Client: What is the target, and where does the binder sit?

Consultant: It is a peptidylprolyl isomerase from Hexamita inflata, possibly a single domain of it. The site is an aromatic-rich pocket bordered by two loops. The structures are computer models, and every binding outcome is predicted from them rather than measured.

Client: Here is the target: MNIEKKILRPGDGQHFPLRGQTITIHYTGAFTNKTVFDSSRHRNQVYRFRLGLDQTIKAFDIFYQMSLREHVVIKVPWQLAYGELGLPNVVPPKTDVMFDLELLKID

And the starting nanobody, numbered sequentially along the chain: QVQLVESGGGLVQAGGSLRLSCAASGFTSDYKLFYWYRQAPGKEREWVAAISLSSNIIRYADSVKGRFTISRDNAKNTVYLQMNSLKPEDTAVYYCNVRERLGIIAFERYWGQGTQVTVSA

Here is the predicted structure of the unmutated complex.
């Protein structure tokens, strides 16, 4: 299982988040046909979580490989996203997804 | 505090049956996705079956379809795995895993300690 990553804007190349740190991000989740199912940008509200503590879908561990201000699009195999059951009423079972991710702040 | 307790494992001859239980407590929401996984010696943990309690969607791995049945007892907050027509290759530690939905990308994940199933030829 592998995440395909395309860099839209490189980060600073120096500041990478560590396990347990709170990071501030923007994200947009879409199906492979580009239909959006969720977006922090559409809400005008950043998302904050502690990296590496199982608080999100597994694919967000990609932030370990992103430096501050990095902006990427990832294609995520369903095993690292919503799995065998999907997310009822939002993401079907066994569905690959895409995420636009931006690392805004590392605390 | 969330707790998952698996039970029902044991030693059984090929062709036999076992029923595993996963008793769950301490959750703060009704939006739970229950998973059974197993891990044989020297192999990676593999998914076996899953049930979404909110939508009653059930899925099985191909290797167990027709032999295993997942079910639930909401009054006891317990999920079961009925394993019939057991084969030696079903020998593994079986784990209960629960993903509690908190949002579209936000989840909490919990694992039980596992229960051993040994199927003799």
């Amino acid at each position: 299982m592998n995440i395909e990553k395309k860099i839209l804007r490189p980060g600073d190349g120096q500041h990478f988040p560590l396990r347990g740190q709170t990071i501030t991000i923007h994200y947009t989740g879409a199906f492979t046909n580009k239909t959006v199912f969720d977006s922090s940008r559409h809400r005008n509200q950043v998302y904050r979580f502690r990296l590496g503590l199982d608080q999100t879908i597994k694919a967000f561990d990609i932030f370990y490989q992103m430096s501050l201000r990095e902006h990427v699009v990832i294609k995520v195999p369903w095993q690292l996203a919503y799995g065998e059951l999907g997310l009822p009423n939002v993401v079907p079972p066994k569905t690959d997804v895409m995420f636009d991710l931006e690392l805004l702040k590392i605390d | 505090q969330v707790q998952l307790v698996e039970s029902g494992g044991g030693l059984v001859q090929a062709g036999g049956s076992l029923r595993l239980s996963c008793a769950a407590s301490g959750f703060t929401s009704d939006y739970k996705l229950f998973y059974w996984y197993r891990q044989a010696p020297g192999k990676e943990r593999e998914w076996v079956a899953a049930i979404s309690l909110s939508s009653n969607i059930i899925r099985y791995a191909d290797s167990v379809k027709g032999r295993f049945t997942i079910s639930r007892d909401n009054a006891k907050n317990t999920v079961y795995l009925q394993m019939n027509s057991l084969k030696p290759e079903d020998t593994a530690v079986y784990y209960c895993n629960v993903r509690e939905r908190l949002g579209i990308i936000a989840f909490e994940r919990y694992w039980g300690q596992g229960t051993q199933v040994t199927v003799s030829a």

How do they meet?

Consultant: In CDR3, the binder's Ile105 sits among target Tyr27, Tyr47, Phe60 and Phe99, with Ile104 and Phe107 alongside. CDR1 and CDR2 cover the target loop carrying Leu85 and Pro88. Each variant is compared with the parent, the best design so far.

Client: Is F107I a good or bad idea for binding?

Consultant: Bad; predicted binding drops. The binder's Phe107 lies against target Ile57, Tyr82 and Leu87 and forms a backbone hydrogen bond with Gln55. Isoleucine may fill that space poorly, but the variant has no reliable pose to confirm this.

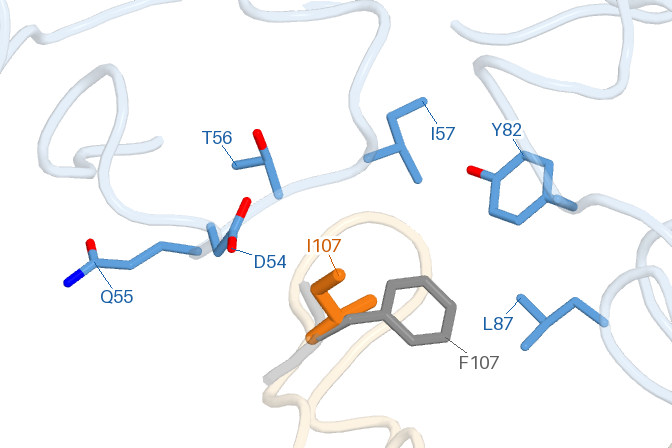
F107I beside target Gln55, Ile57, Tyr82 and Leu87, with the old side chain gray, the new one orange and target residues blue. Here and below, any dashes link polar atoms that lie close in one sampled model; only those that persist from model to model count as bonds in the text.

Client: Does the variant with I57V, G103F and A106I bind more tightly than the parent?

Consultant: No, predicted binding is far weaker. All three original residues only graze the target. Added bulk at 103 and 106 might disrupt CDR3, but with no trustworthy pose the cause stays open.

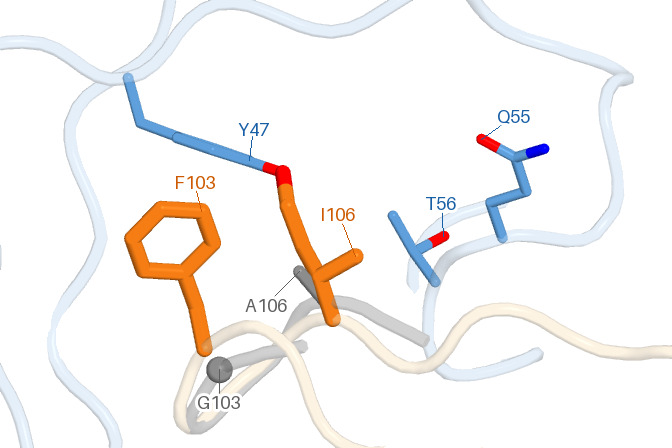
A106I and G103F with target Tyr47, Gln55 and Thr56.

Client: Tell me plainly whether R101Y helps or harms.

Consultant: Neither, in the prediction. Tyrosine keeps target Leu87 and trades a hydrogen bond to the Pro88 backbone for packing on Tyr82. The binder's Phe107 meanwhile loses Tyr82 and Leu87, so gains and losses may cancel.

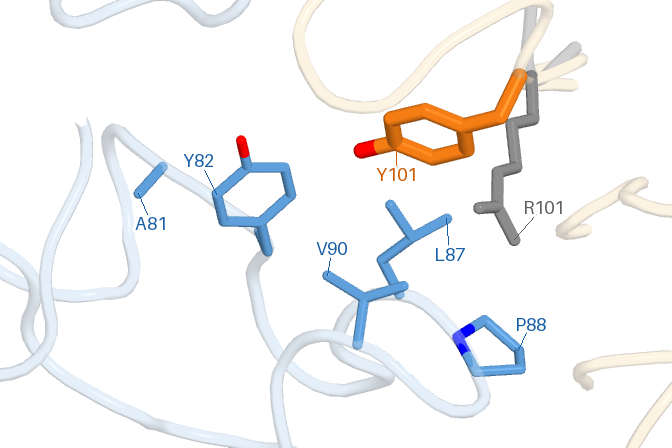
R101Y with target Tyr82, Leu87 and Pro88.

Client: Do S55N and I105V leave affinity intact?

Consultant: Predicted affinity actually increases, making this the new parent. Binder Asn55 meets target Pro88 as serine does, and Val105 keeps the four aromatic neighbors and the backbone hydrogen bond to target Ile57. Valine may fit more comfortably, but the contacts neither explain the gain nor single out one substitution.

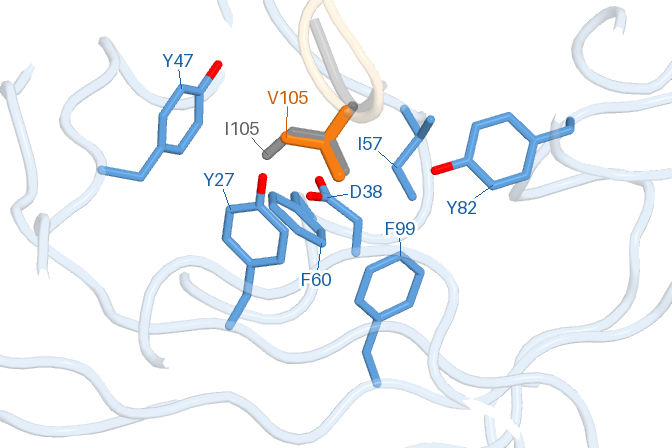
I105V among target Tyr27, Tyr47, Ile57, Phe60 and Phe99.

Client: Do R101K and R109K make it bind better?

Consultant: No, predicted binding stays about the same. Lys101 keeps target Leu87 but loses the hydrogen bond to Pro88. Lys109 gives up a salt bridge to target Asp54, yet also escapes the like charge of Lys58, which may compensate.

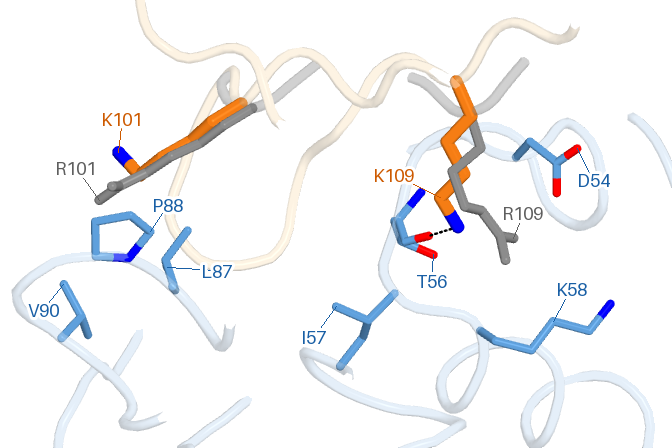
R109K and R101K with target Asp54, Lys58, Leu87 and Pro88.

Client: Good idea or bad idea: I104V?

Consultant: Neither; modelled binding holds steady, and the parent stays. Valine loses target Val90 but retains Phe37, Asp38, Leu87 and the backbone hydrogen bond to Tyr82. The extra carbon seems dispensable.

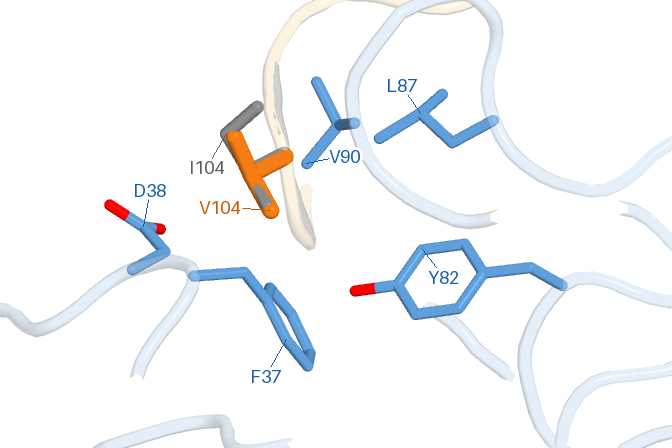
I104V with target Phe37, Asp38, Tyr82, Leu87 and Val90.

Client: With S54L, R101W and I104V together, is binding tighter?

Consultant: Yes, it is predicted to be tighter, and all three carry forward. Binder Leu54 packs against target Pro88, which serine only brushes. Trp101 spans target Ile57, Tyr82 and Leu87, taking over from the binder's Phe107. Since I104V alone is neutral, the new hydrophobic packing at 54 and 101 is the likelier source, though their shares are unknown.

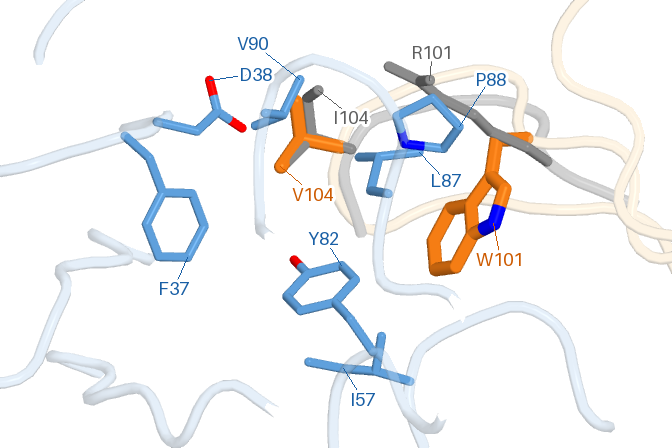
I104V and R101W with target Phe37, Ile57, Tyr82 and Leu87.

Client: Do I51E, L54N and R59S help or harm?

Consultant: They harm predicted binding. Ser59 hydrogen-bonds to target Glu84 but loses arginine's contact with Leu85. Asn54 still meets target Pro88, with a more polar surface. Glu51 hardly reaches the target and puts charge at a usually buried nanobody position. Any of these could contribute.

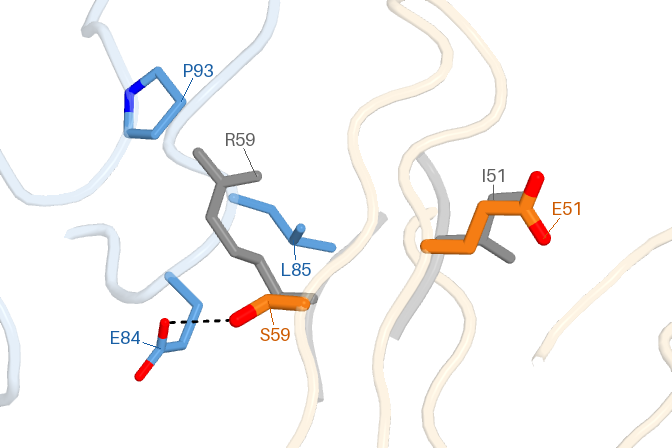
R59S and I51E with target Glu84, Leu85 and Pro93.

Client: Does affinity survive Y35V, A50I and N55F?

Consultant: No, predicted affinity drops sharply. Val35 loses tyrosine's light touch on target Leu85, and Ile50 engages it less than alanine does. Phe55 reaches target Pro88 and Asn89, but binder residues 54, 57 and 59 lose contacts, suggesting that CDR2 sits less well.

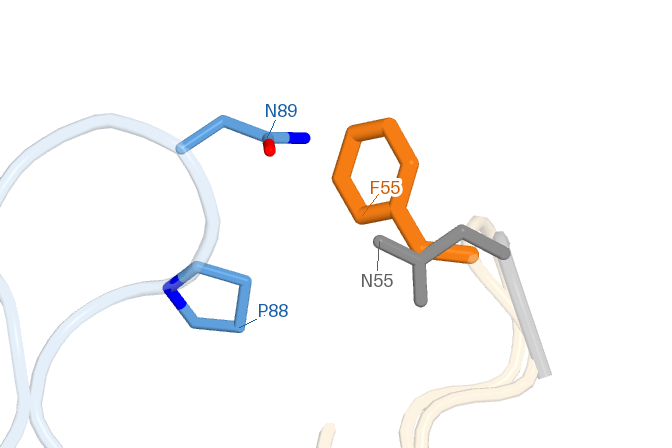
N55F with target Pro88 and Asn89, the old binder laid onto the new pose.

Client: Do N55G and F107W improve binding?

Consultant: No, the prediction is much worse. Trp107 adds hydrogen bonds to target Asp54 and packing on Ile57. However, Gly55 leaves target Pro88, as do the binder's Tyr31 and Leu54. That loss may outweigh the new bonds, though neither substitution is isolated.

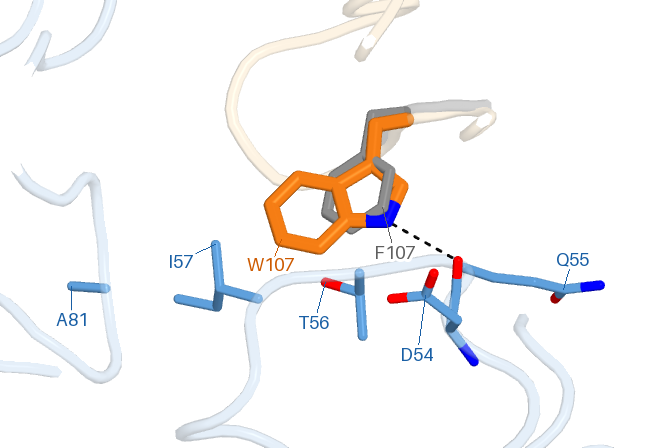
F107W with target Asp54, Gln55, Thr56 and Ile57.

Client: Is F107P a good idea or a bad one?

Consultant: Bad; predicted binding falls steeply. In this parent, Phe107 rests along target Asp54, Gln55 and Thr56, its backbone bonded to Gln55. Proline lacks an amide hydrogen and restricts the backbone, so it could break that pairing, but no dependable pose emerges.

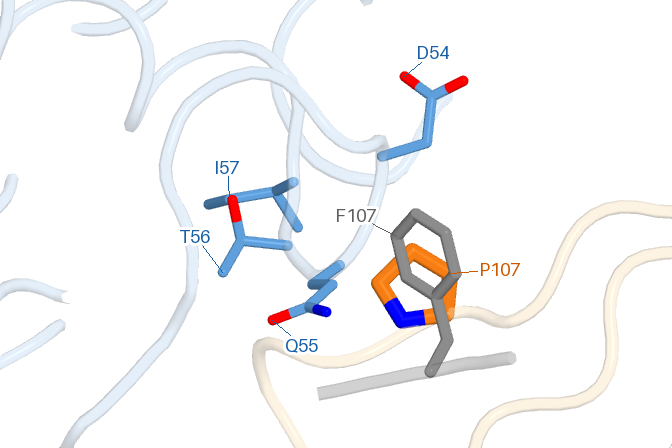
F107P with target Asp54, Gln55, Thr56 and Ile57.

Client: Does the Y31N and L53W variant bind more tightly?

Consultant: Yes, by prediction, and it becomes the parent. Asn31 touches target Pro88 just as tyrosine does, while position 53 makes no lasting contact either way. The contacts leave this gain unexplained.

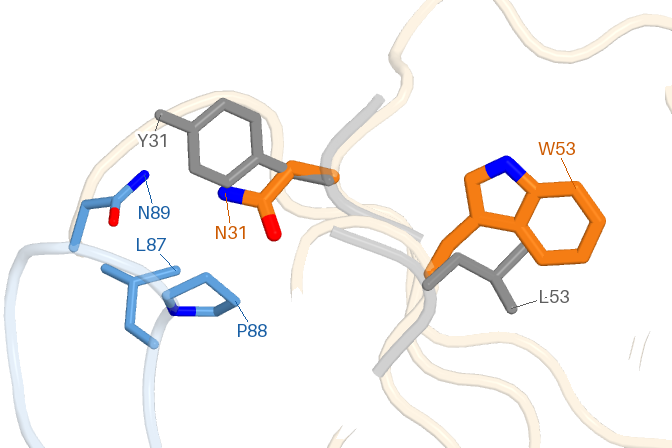
Y31N and L53W with target Leu87, Pro88 and Asn89.

Client: Plainly, do L33S and A50V help or harm?

Consultant: Neither; predicted binding hardly moves. Ser33 loses target Pro88 and most of its hold on Leu85, and binder residues 31 and 55 also leave Pro88. Val50 keeps target Leu85 covered, joined by the binder's Ser52, which may offset the losses.

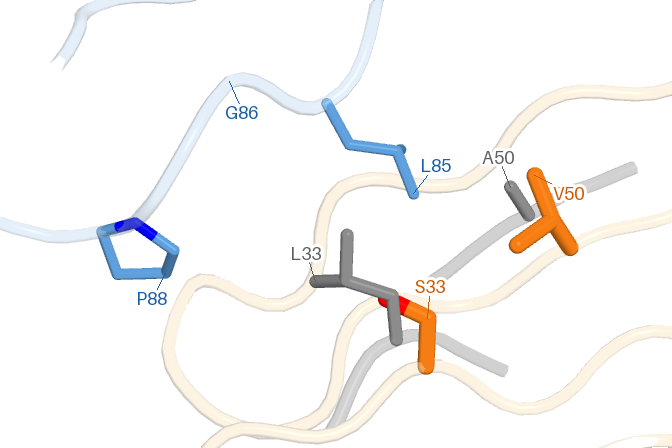
L33S and A50V with target Leu85, Gly86 and Pro88.

Client: Does L33D leave affinity intact?

Consultant: Predicted affinity actually rises, so this is the new parent. Aspartate keeps target Leu85 but loses Pro88, and a few contacts elsewhere disappear. The gain belongs to this substitution, although the contacts do not show why. Position 33 apparently need not be hydrophobic.

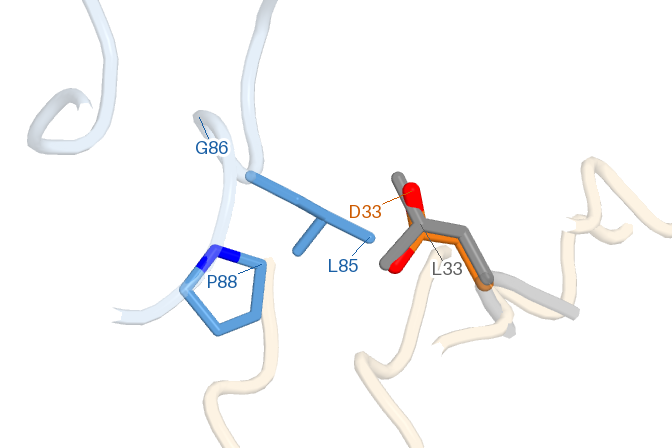
L33D with target Leu85, Gly86 and Pro88.

Client: Is binding any better with R99K and A106G?

Consultant: No, it is predicted to stay about level. Lys99 loses arginine's faint contact with target Tyr82 and Gly86. Gly106, like alanine, skims target Tyr47, Gln55 and Thr56. Neither side chain seems to contribute much.

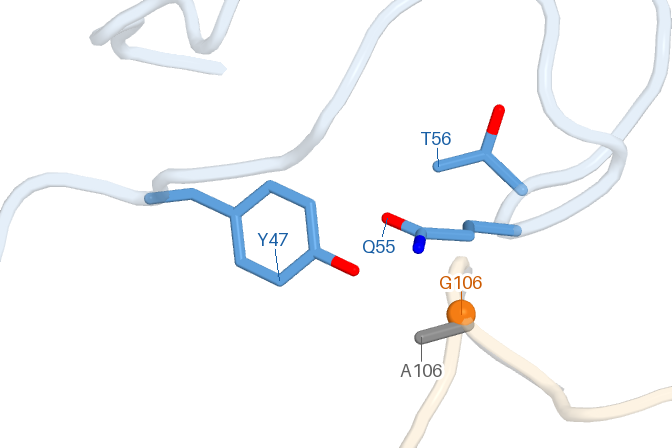
A106G with target Tyr47, Gln55 and Thr56.

Client: W101I with A106M: good idea or bad?

Consultant: Bad; modelled binding drops. Ile101 keeps target Leu87 but loses Ile57 and Tyr82. Met106 presses on target Tyr47, and the binder's Val105 exchanges its backbone bond to target Ile57 for one to Tyr47. Lost ring packing or a displaced CDR3 tip could be responsible.

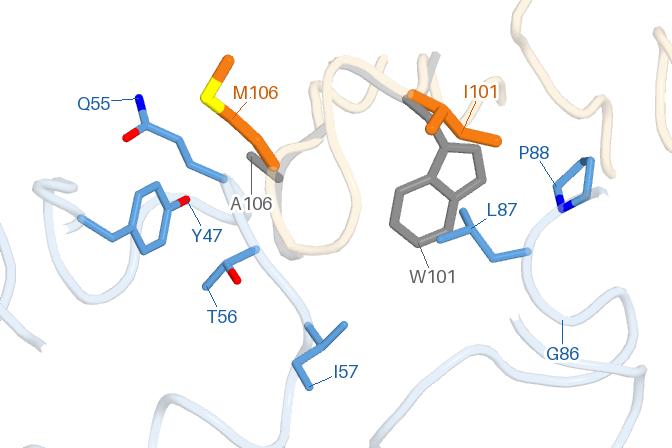
W101I and A106M with target Tyr47, Ile57 and Leu87.

Client: Does L54E bind more tightly than the parent?

Consultant: No, predicted binding is much weaker. Glutamate hydrogen-bonds to target Asn89, but both it and the binder's Asn55 leave Pro88. Even a new salt bridge from binder Arg59 to target Glu84 does not rescue it. Nonpolar cover for Pro88 from position 54 appears to matter more.

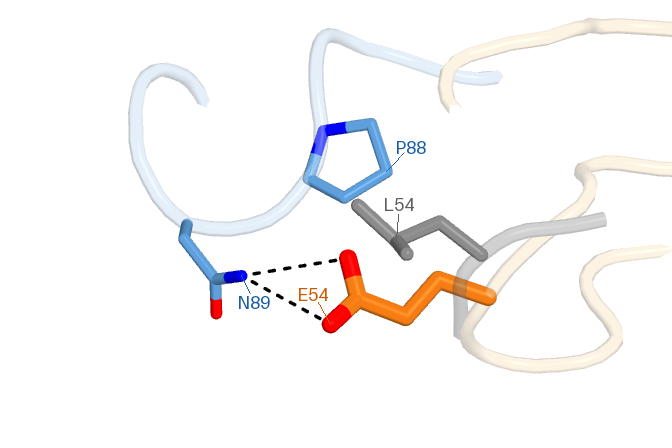
L54E with target Pro88 and Asn89.

Client: Which design is best overall?

Consultant: The one carrying Y31N, L33D, L53W, S54L, S55N, R101W, I104V and I105V. It is predicted to bind far better than the start, with a confidently modelled interface.

Its sequence is: QVQLVESGGGLVQAGGSLRLSCAASGFTSDNKDFYWYRQAPGKEREWVAAISWLNNIIRYADSVKGRFTISRDNAKNTVYLQMNSLKPEDTAVYYCNVREWLGVVAFERYWGQGTQVTVSA

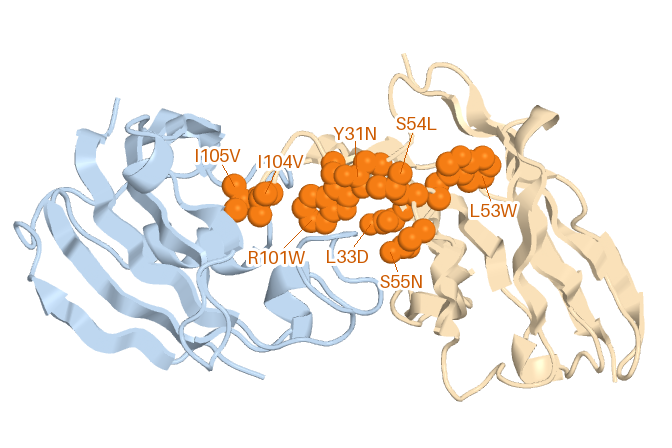
The whole final complex, with the target pale blue, the binder pale orange and side chains that differ from the start as orange spheres.

Client: What does this target want from a binder?

Consultant: The predictions favor compact, branched hydrophobic residues at binder positions 104 and 105, filling the aromatic pocket with backbone hydrogen bonds to target Tyr82 and Ile57. They favor Phe107 paired with target Gln55, and designs with Trp101 across target Ile57, Tyr82 and Leu87. On the other loop, they favor Leu54 and Asn55 against target Pro88, and Asp33 beside Leu85.

Avoid glutamate at binder position 54 and isoleucine or proline at 107. Bulk at 106 also looks risky, though it appears only alongside other substitutions. Here, extra hydrogen bonds do not guarantee better predicted binding when packing is lost.